An arginine in the last helix of the target, an 8-oxo-dGTP diphosphatase from Alteromonadales, marks this site: in the starting antibody Fv, two light-chain aspartates pair with it. All structures and binding effects here are computed, and only experiments could confirm them.

Target: MQQQTISIAIVRNHHEQFLISRRQAGQHLAGKWEFPGGKVENGETTENAMIRELKEEVGLTAIDYQLFDALDFQYDELHLSLHFYLVTTFAYDAVAQEGQVIKWVSGAELTEYDFPKANMSVIRRLL

Starting Fv: VH: QVQLQQSGPDVVRPGVSVKISCKGSGYTFTDRSIHWVKQSHAKSLEWIGVIDPLFDEIKYNQKFKGKAAITVDKSSSTAYLELARLTSEDSAIYYCASSHGFGPLLYWGQGTSVTVSS VL: DIVLTQSPATLSVTPGDSVSLSCRASQTIDDELHWYQQKSHESPRLLIKYADILNSGIPSRFSGSGSGTDFTLSINSVETEDFGMYFCQQNDDSPITFGAGTKLELK

Modelled complex:
């Protein structure tokens, strides 16, 4: 049984819009949408991983944030520990840094997008 | 404000092809995917496929490979469904519908009736 | 392909009745189940997203529930404009599939 810790940034701007992204994979038109985030590295806190991943993926520096939700998800032989931070104040403008598609969407629009199953419970809490 | 306007009905002979259009308005055309759905007179709905007009990425229901071809013209904000080598089994109403990727089918065109008559 | 089985095939009711329509999936699809209404001579319209989320502009008498394999669309106090076909649809796996529909009709 493998374990993986993932930190996720739910970024909300002053227009009450959320930053979402989808990686462009040539064969994955049906690919799911996601919030910025990634693996927590060795010796790294979930907080610092969220901050690092947000900057790496979209060029934002998180300023005000808090842990919004943490949940576990079992996928085959992989156990995922997911930590969702709500980021409400940040510096710079979001720019895709890794070739992904990014969008700002309202809370009502979030449910128009197909997200991983683990994310849907968190999205319901945002509404 | 999202609107999908489809071309009018077609009555065609067996063996020919038909091309159905779906013009999107009220949004930036490349922001949404376009799906095609067949509704036979038994009222069943069958998904044909989807195109992402930003990247020209297409996914087909395997059942419709070789029958259906999905394309877009970004300059006219129009998606197309071409149906080849028509038989009576292709007589149906064909819908286009918008989504974000593989998500829920948010807005639907009015439908295009295709009748294959000998 | 994931098979969605809708029941009943036809449901005859009087306006004001409350009803439930069933959709069962051949395998777990978690909450990747959506409901559409199709009135006579109209295109489908989205009612419910992700099993239980009411689509914008849809009357609150419509609601959805369920997860995994068993899903329900409920209409509290049916109105005359509610008669028509109701389809469930999954997008958990390709190809996207629909149920055969439930016809809601005047008794």
């Amino acid at each position: 049984m493998q374990q993986q810790t993932i930190s996720i940034a739910i970024v909300r701007n002053h227009h009450e819009q959320f930053l979402i992204s989808r990686r462009q994979a040539g064969q994955h038109l049906a690919g799911k949408w996601e919030f910025p985030g990634g693996k927590v590295e060795n010796g790294e806190t979930t907080e610092n991983a969220m901050i690092r991943e947000l900057k790496e993926e979209v060029g934002l520096t998180a300023i005000d944030y808090q842990l919004f939700d943490a949940l576990d998800f079992q996928y085959d032989e992989l156990h995922l520990s997911l930590h969702f931070y709500l980021v409400t104040t940040f510096a710079y403008d979001a720019v895709a840094q890794e070739g992904q598609v990014i969008k700002w969407v309202s809370g009502a629009e979030l449910t128009e997008y197909d997200f991983p199953k683990a994310n849907m419970s968190v999205i319901r809490r945002l509404l | 404000q999202v609107q999908l306007q489809q071309s009018g009905p077609d009555v065609v002979r067996p063996g020919v092809s038909v091309k159905i259009s779906c013009k999107g308005s009220g949004y930036t055309f490349t922001d949404r995917s376009i799906h095609w759905v067949k509704q036979s007179h038994a009222k069943s709905l069958e998904w044909i496929g989807v195109i992402d007009p930003l990247f020209d990425e297409i996914k087909y229901n395997q059942k419709f490979k070789g029958k259906a071809a999905i394309t877009v013209d970004k300059s006219s904000s129009t998606a197309y469904l071409e149906l080849a080598r028509l038989t009576s089994e292709d007589s149906a109403i064909y819908y286009c519908a918008s989504s974000h990727g593989f998500g829920p089918l948010l807005y639907w065109g009015q439908g295009t009736s295709v009748t294959v008559s000998s | 392909d994931i098979v969605l089985t809708q029941s009943p095939a036809t449901l005859s009711v009087t306006p004001g009745d409350s009803v439930s329509l069933s959709c069962r999936a051949s395998q777990t699809i978690d909450d990747e189940l959506h409901w559409y209404q199709q009135k006579s001579h109209e295109s489908p319209r989205l009612l419910i997203k992700y099993a239980d989320i009411l689509n914008s502009g849809i009357p609150s008498r419509f609601s959805g529930s369920g997860s995994g394999t068993d899903f329900t669309l409920s209409i509290n106090s049916v109105e005359t404009e509610d008669f028509g076909m109701y389809f469930c649809q999954q997008n958990d796996d390709s190809p996207i599939t629909f149920g055969a529909g439930t016809k809601l009709e005047l008794k």

Numbering is sequential along each chain, and residues without a heavy-chain or light-chain label belong to the target. Each round is compared with the reference, the best design so far.

Round 1 is light-chain Tyr50Arg. This CDR-L2 tyrosine hydrogen-bonds to the Tyr113 and Asp114 backbones, rests on Met120 and bonds to Arg124 through its own backbone. Predicted binding is unchanged. Arginine gains a salt bridge to Asp114, but light-chain Asp92 loses its bridge to Lys117, and the two may cancel.

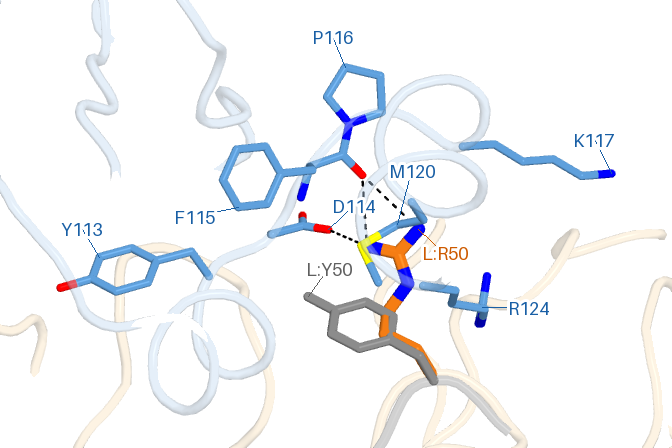
Light-chain Tyr50Arg near Asp114, Met120 and Arg124, with the old side chain gray, the new one orange and target residues blue. In every panel, a dashed line is a polar contact in that particular model; the discussion ignores those that don't recur across predictions.

Round 2 combines heavy-chain Glu57His/light-chain Asp92Gln. The CDR-H2 glutamate grazes the loop around His28, and the CDR-L3 aspartate pairs with Lys117. The predicted effect is negative. Neither replacement holds a steady contact. The lost salt bridge is a plausible cause, though either mutation could be responsible.

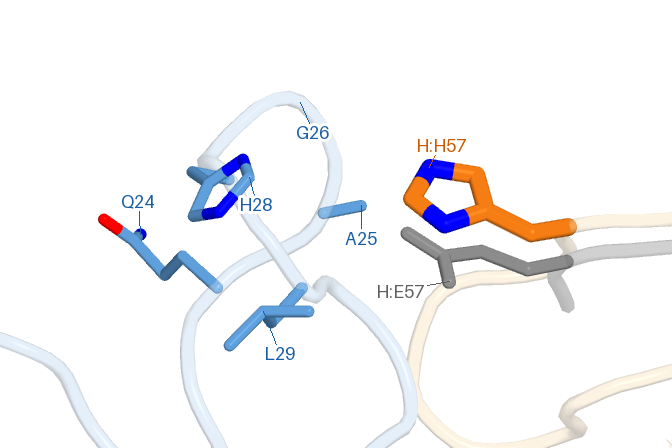
Heavy-chain Glu57His beside Ala25, Gly26, His28 and Leu29.

Round 3, light-chain Asp31Glu, lengthens a CDR-L1 acid that pairs with Arg124. The calculation shows no preference. Glutamate only brushes the arginine, while heavy-chain Glu57 settles against His28, so this one bridge seems dispensable.

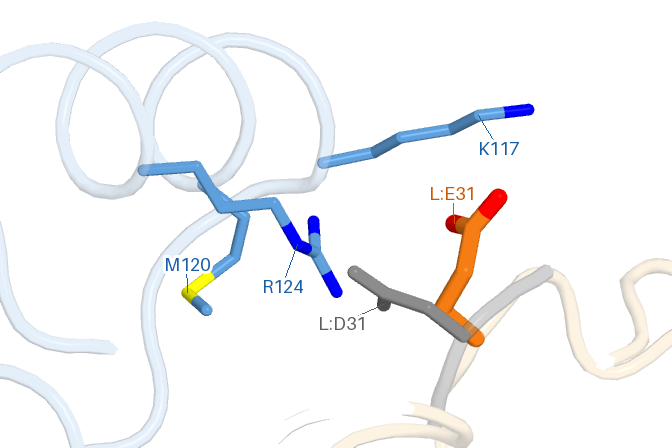
Light-chain Asp31Glu with Lys117, Met120 and Arg124.

In round 4, heavy-chain Ile51Leu alters a CDR-H2 residue that hardly reaches Leu29. Predicted binding stays level. Leucine finds no lasting partner, which suggests a peripheral position.

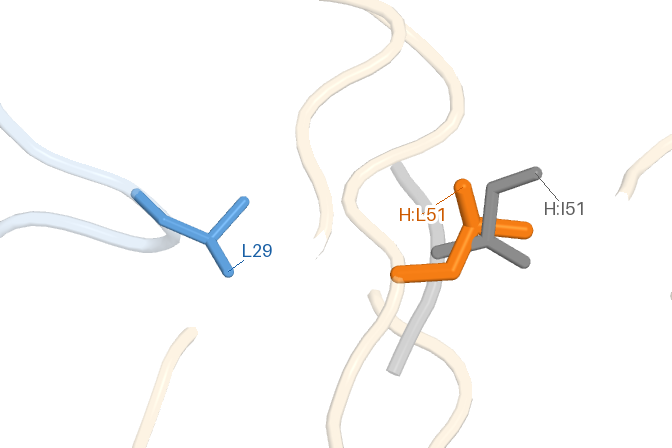
Heavy-chain Ile51Leu near Leu29.

Round 5 shortens that same isoleucine, with its faint Leu29 contact, through heavy-chain Ile51Ala. The predicted effect is neutral. Alanine makes no steady contact, and packing on Val101 passes from heavy-chain Phe55 to heavy-chain Leu54. Bulk here appears to matter little.

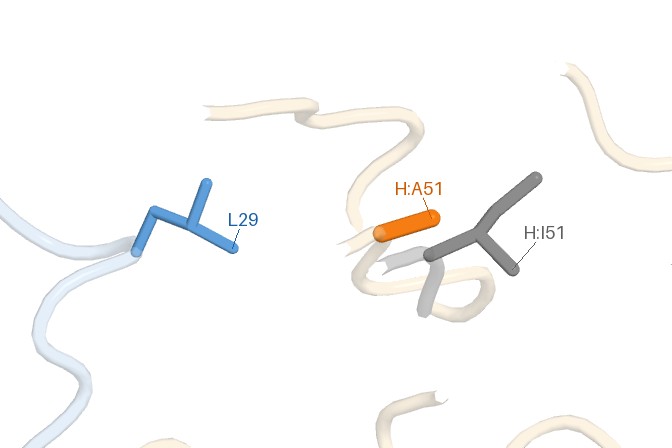
Heavy-chain Ile51Ala near Leu29.

Round 6 brings heavy-chain Asp31Trp/Phe102Tyr. The CDR-H1 aspartate hydrogen-bonds to Lys103 through its backbone, and the CDR-H3 phenylalanine lies against Ala30. The result is a large predicted loss. The complex cannot be modelled reliably, so no contacts explain it. Both side chains grow, making crowding one possibility.

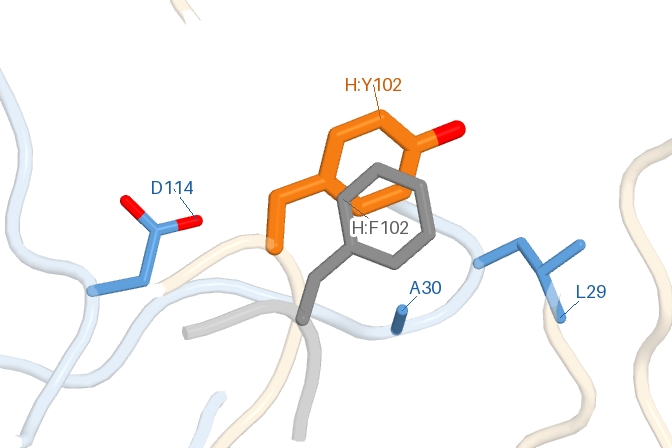
Heavy-chain Phe102Tyr with Leu29, Ala30 and Asp114.

Round 7 is heavy-chain His100Lys in CDR-H3, where histidine sits against Glu112 and Tyr113 and hydrogen-bonds to the latter. The calculation disfavors it. Lysine adds a salt bridge to Glu112 and a backbone bond to Asp114, but drops the Tyr113 hydrogen bond, and several packing contacts elsewhere disappear. A compact polar ring probably fits better than a flexible charge.

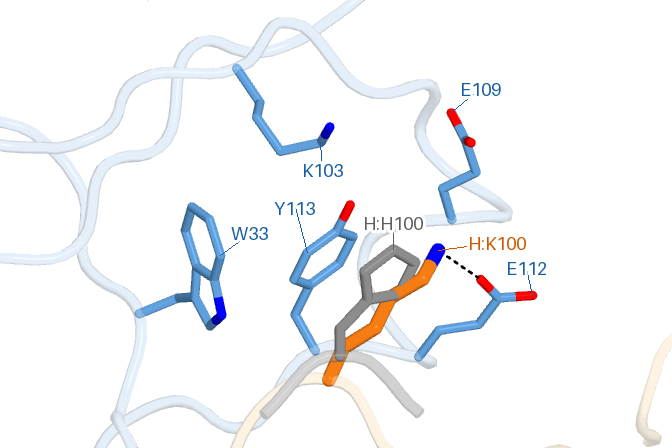
Heavy-chain His100Lys with Lys103, Glu112 and Tyr113.

In round 8, light-chain Glu32Asp shortens a CDR-L1 acid that pairs with Lys32 but also lies near the like-charged Asp114. Predicted binding is about the same. The bridge goes and the proximity to Asp114 stays, suggesting that the bridge adds little or that new heavy-chain Glu57 contacts with His28 and Leu29 compensate.

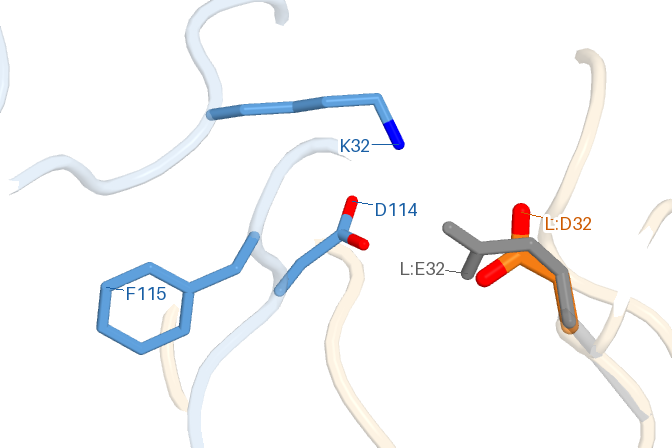
Light-chain Glu32Asp with Lys32 and Asp114.

Round 9, light-chain Tyr50Trp, returns to the tyrosine that lies on Met120 and bonds to the Tyr113 and Asp114 backbones. This gives a predicted gain and becomes the reference. Tryptophan hydrogen-bonds to the Thr111 backbone instead and covers Thr111, Asp114 and Met120, keeping the link to Arg124. A more hydrophobic ring likely suits this patch.

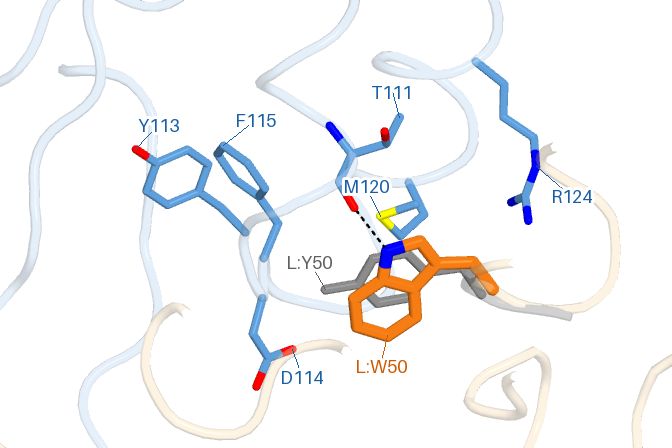
Light-chain Tyr50Trp among Thr111, Asp114, Met120 and Arg124.

Round 10 replaces that tryptophan, which spans Thr111, Asp114 and Met120, through light-chain Trp50Phe. Predicted binding holds steady, and tryptophan stays. Phenylalanine lies against Tyr113, Asp114 and Met120 with no side-chain hydrogen bond. Nonpolar packing therefore seems more important than the Thr111 bond, although salt bridges also shift elsewhere.

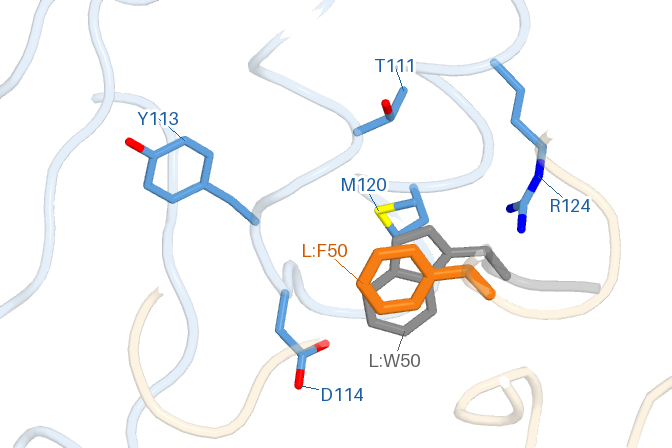
Light-chain Trp50Phe with Thr111, Tyr113, Asp114 and Met120.

Round 11 lengthens two acids with heavy-chain Asp31Glu/light-chain Asp30Glu. The first now only skims Lys103, while the second, in CDR-L1, packs and pairs with Lys117. There is no predicted gain or loss. Heavy-chain Glu31 forms a bridge to Lys103 as light-chain Glu30 gives up the one to Lys117, possibly an even trade.

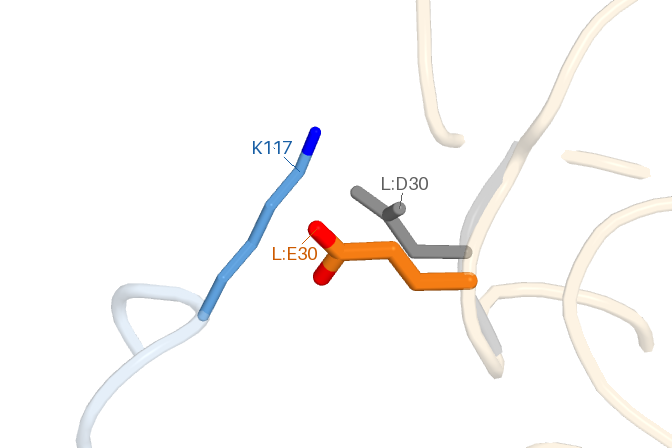
Light-chain Asp30Glu beside Lys117.

Round 12 is heavy-chain Glu57Asn/light-chain Lys49Gln. In this reference the glutamate touches Gly26 and Leu29 and bonds to the Gln27 backbone, while the framework lysine packs on and hydrogen-bonds to Thr111. Predicted binding is reduced. Glutamine preserves both Thr111 contacts, but asparagine scarcely reaches Ala25. That hints at a lost hold on the loop, though removing the lysine's charge may also matter.

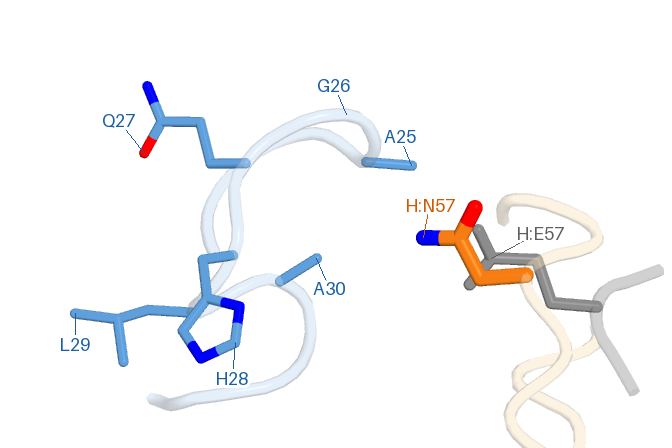
Heavy-chain Glu57Asn along the loop from Ala25 to Ala30.

In round 13, heavy-chain Phe55Tyr/light-chain Ile53Tyr changes a CDR-H2 ring resting on Ala25 and a CDR-L2 residue touching Thr111 and Arg124. The calculation finds little difference. The heavy-chain tyrosine moves to Gln24 and the light-chain one extends to Leu127, but heavy-chain packing on Leu29 diminishes, perhaps offsetting the added contact.

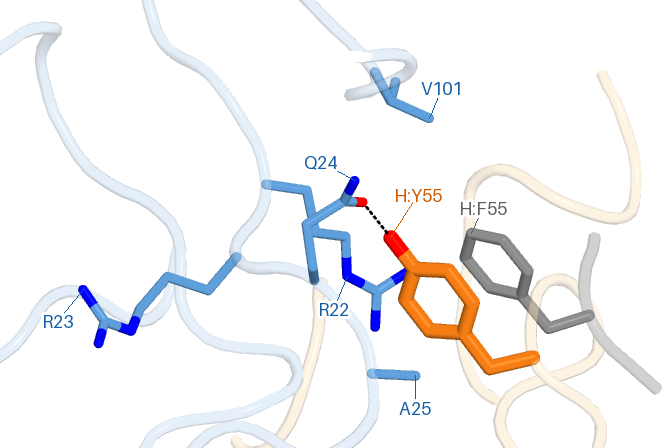
Heavy-chain Phe55Tyr with Arg22, Gln24, Ala25 and Val101.

Round 14 pairs heavy-chain Gly103Ser/light-chain Asn55His. The CDR-H3 glycine lightly touches Glu112 and Asp114, and the CDR-L2 asparagine has no steady partner. The predicted effect is positive, and both mutations enter the reference. Histidine packs against Glu112, serine just reaches Asp114, and heavy-chain His100 gains a backbone bond to Asp114. Fuller coverage of this acidic stretch may explain the gain, but neither mutation is tested alone.

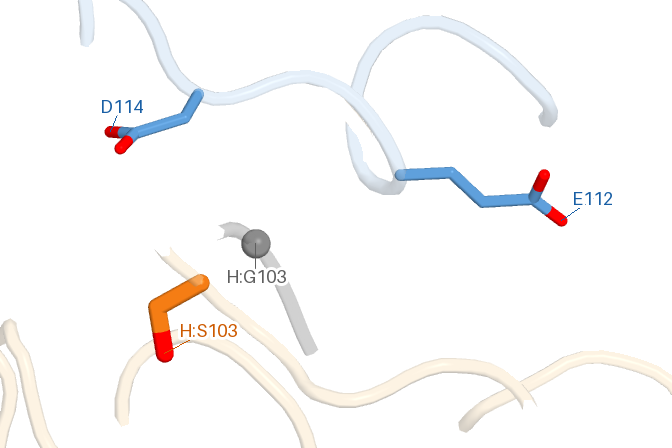
Heavy-chain Gly103Ser near Glu112 and Asp114.

Round 15 is light-chain Glu32Gln, at a glutamate that now leans on Lys117 without a salt bridge. Predicted binding is improved, and the mutation is kept. Glutamine holds the same contact, while heavy-chain Glu57 engages Gln24 and Ala25. Since aspartate here made no difference earlier, removing negative charge from the vicinity of Asp114 may be what helps, though the contacts do not establish this.

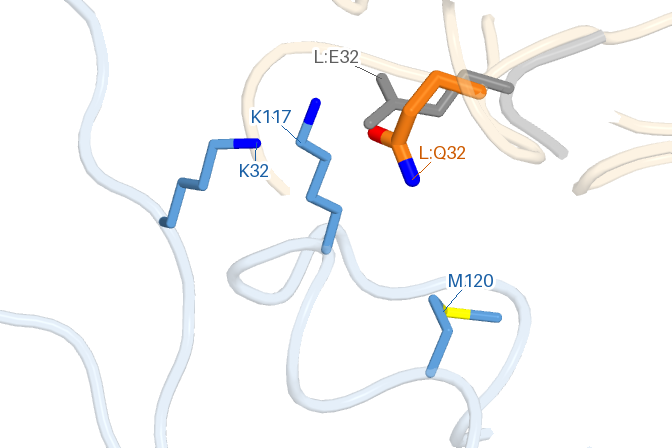
Light-chain Glu32Gln with Lys32, Lys117 and Met120.

The best design carries heavy-chain Gly103Ser and light-chain Glu32Gln/Tyr50Trp/Asn55His. It shows a large predicted gain over the start, with a confidently modelled interface.

Final Fv: VH: QVQLQQSGPDVVRPGVSVKISCKGSGYTFTDRSIHWVKQSHAKSLEWIGVIDPLFDEIKYNQKFKGKAAITVDKSSSTAYLELARLTSEDSAIYYCASSHGFSPLLYWGQGTSVTVSS VL: DIVLTQSPATLSVTPGDSVSLSCRASQTIDDQLHWYQQKSHESPRLLIKWADILHSGIPSRFSGSGSGTDFTLSINSVETEDFGMYFCQQNDDSPITFGAGTKLELK

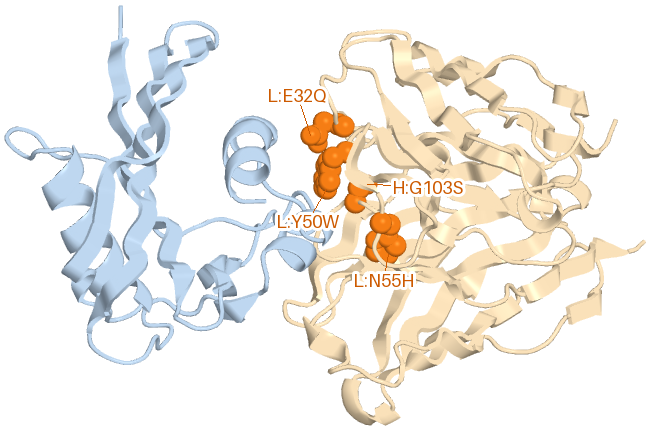
The final complex, with the target pale blue, the binder pale orange and mutated side chains as orange spheres.

For this target, the predictions favor a hydrophobic aromatic, tryptophan or phenylalanine, at light-chain 50 against Asp114 and Met120, with neutral glutamine at light-chain 32. The stretch from Glu112 to Asp114 is well served by heavy-chain His100, by backbone hydrogen bonds from CDR-H3, and by the pairing of heavy-chain Ser103 with light-chain His55.

Acids meet the surrounding basic residues: light-chain Asp30 and Asp92 at Lys117, light-chain Asp31 and Asp52 at Arg124, and heavy-chain Asp31 and Asp52 at Lys103 and Arg22, respectively. Heavy-chain Glu57 looks worth keeping for the loop around Ala25, since both pairs that replace it are disfavored. The calculations argue against lysine at heavy-chain 100 and, most strongly, against combining tryptophan at heavy-chain 31 with tyrosine at heavy-chain 102.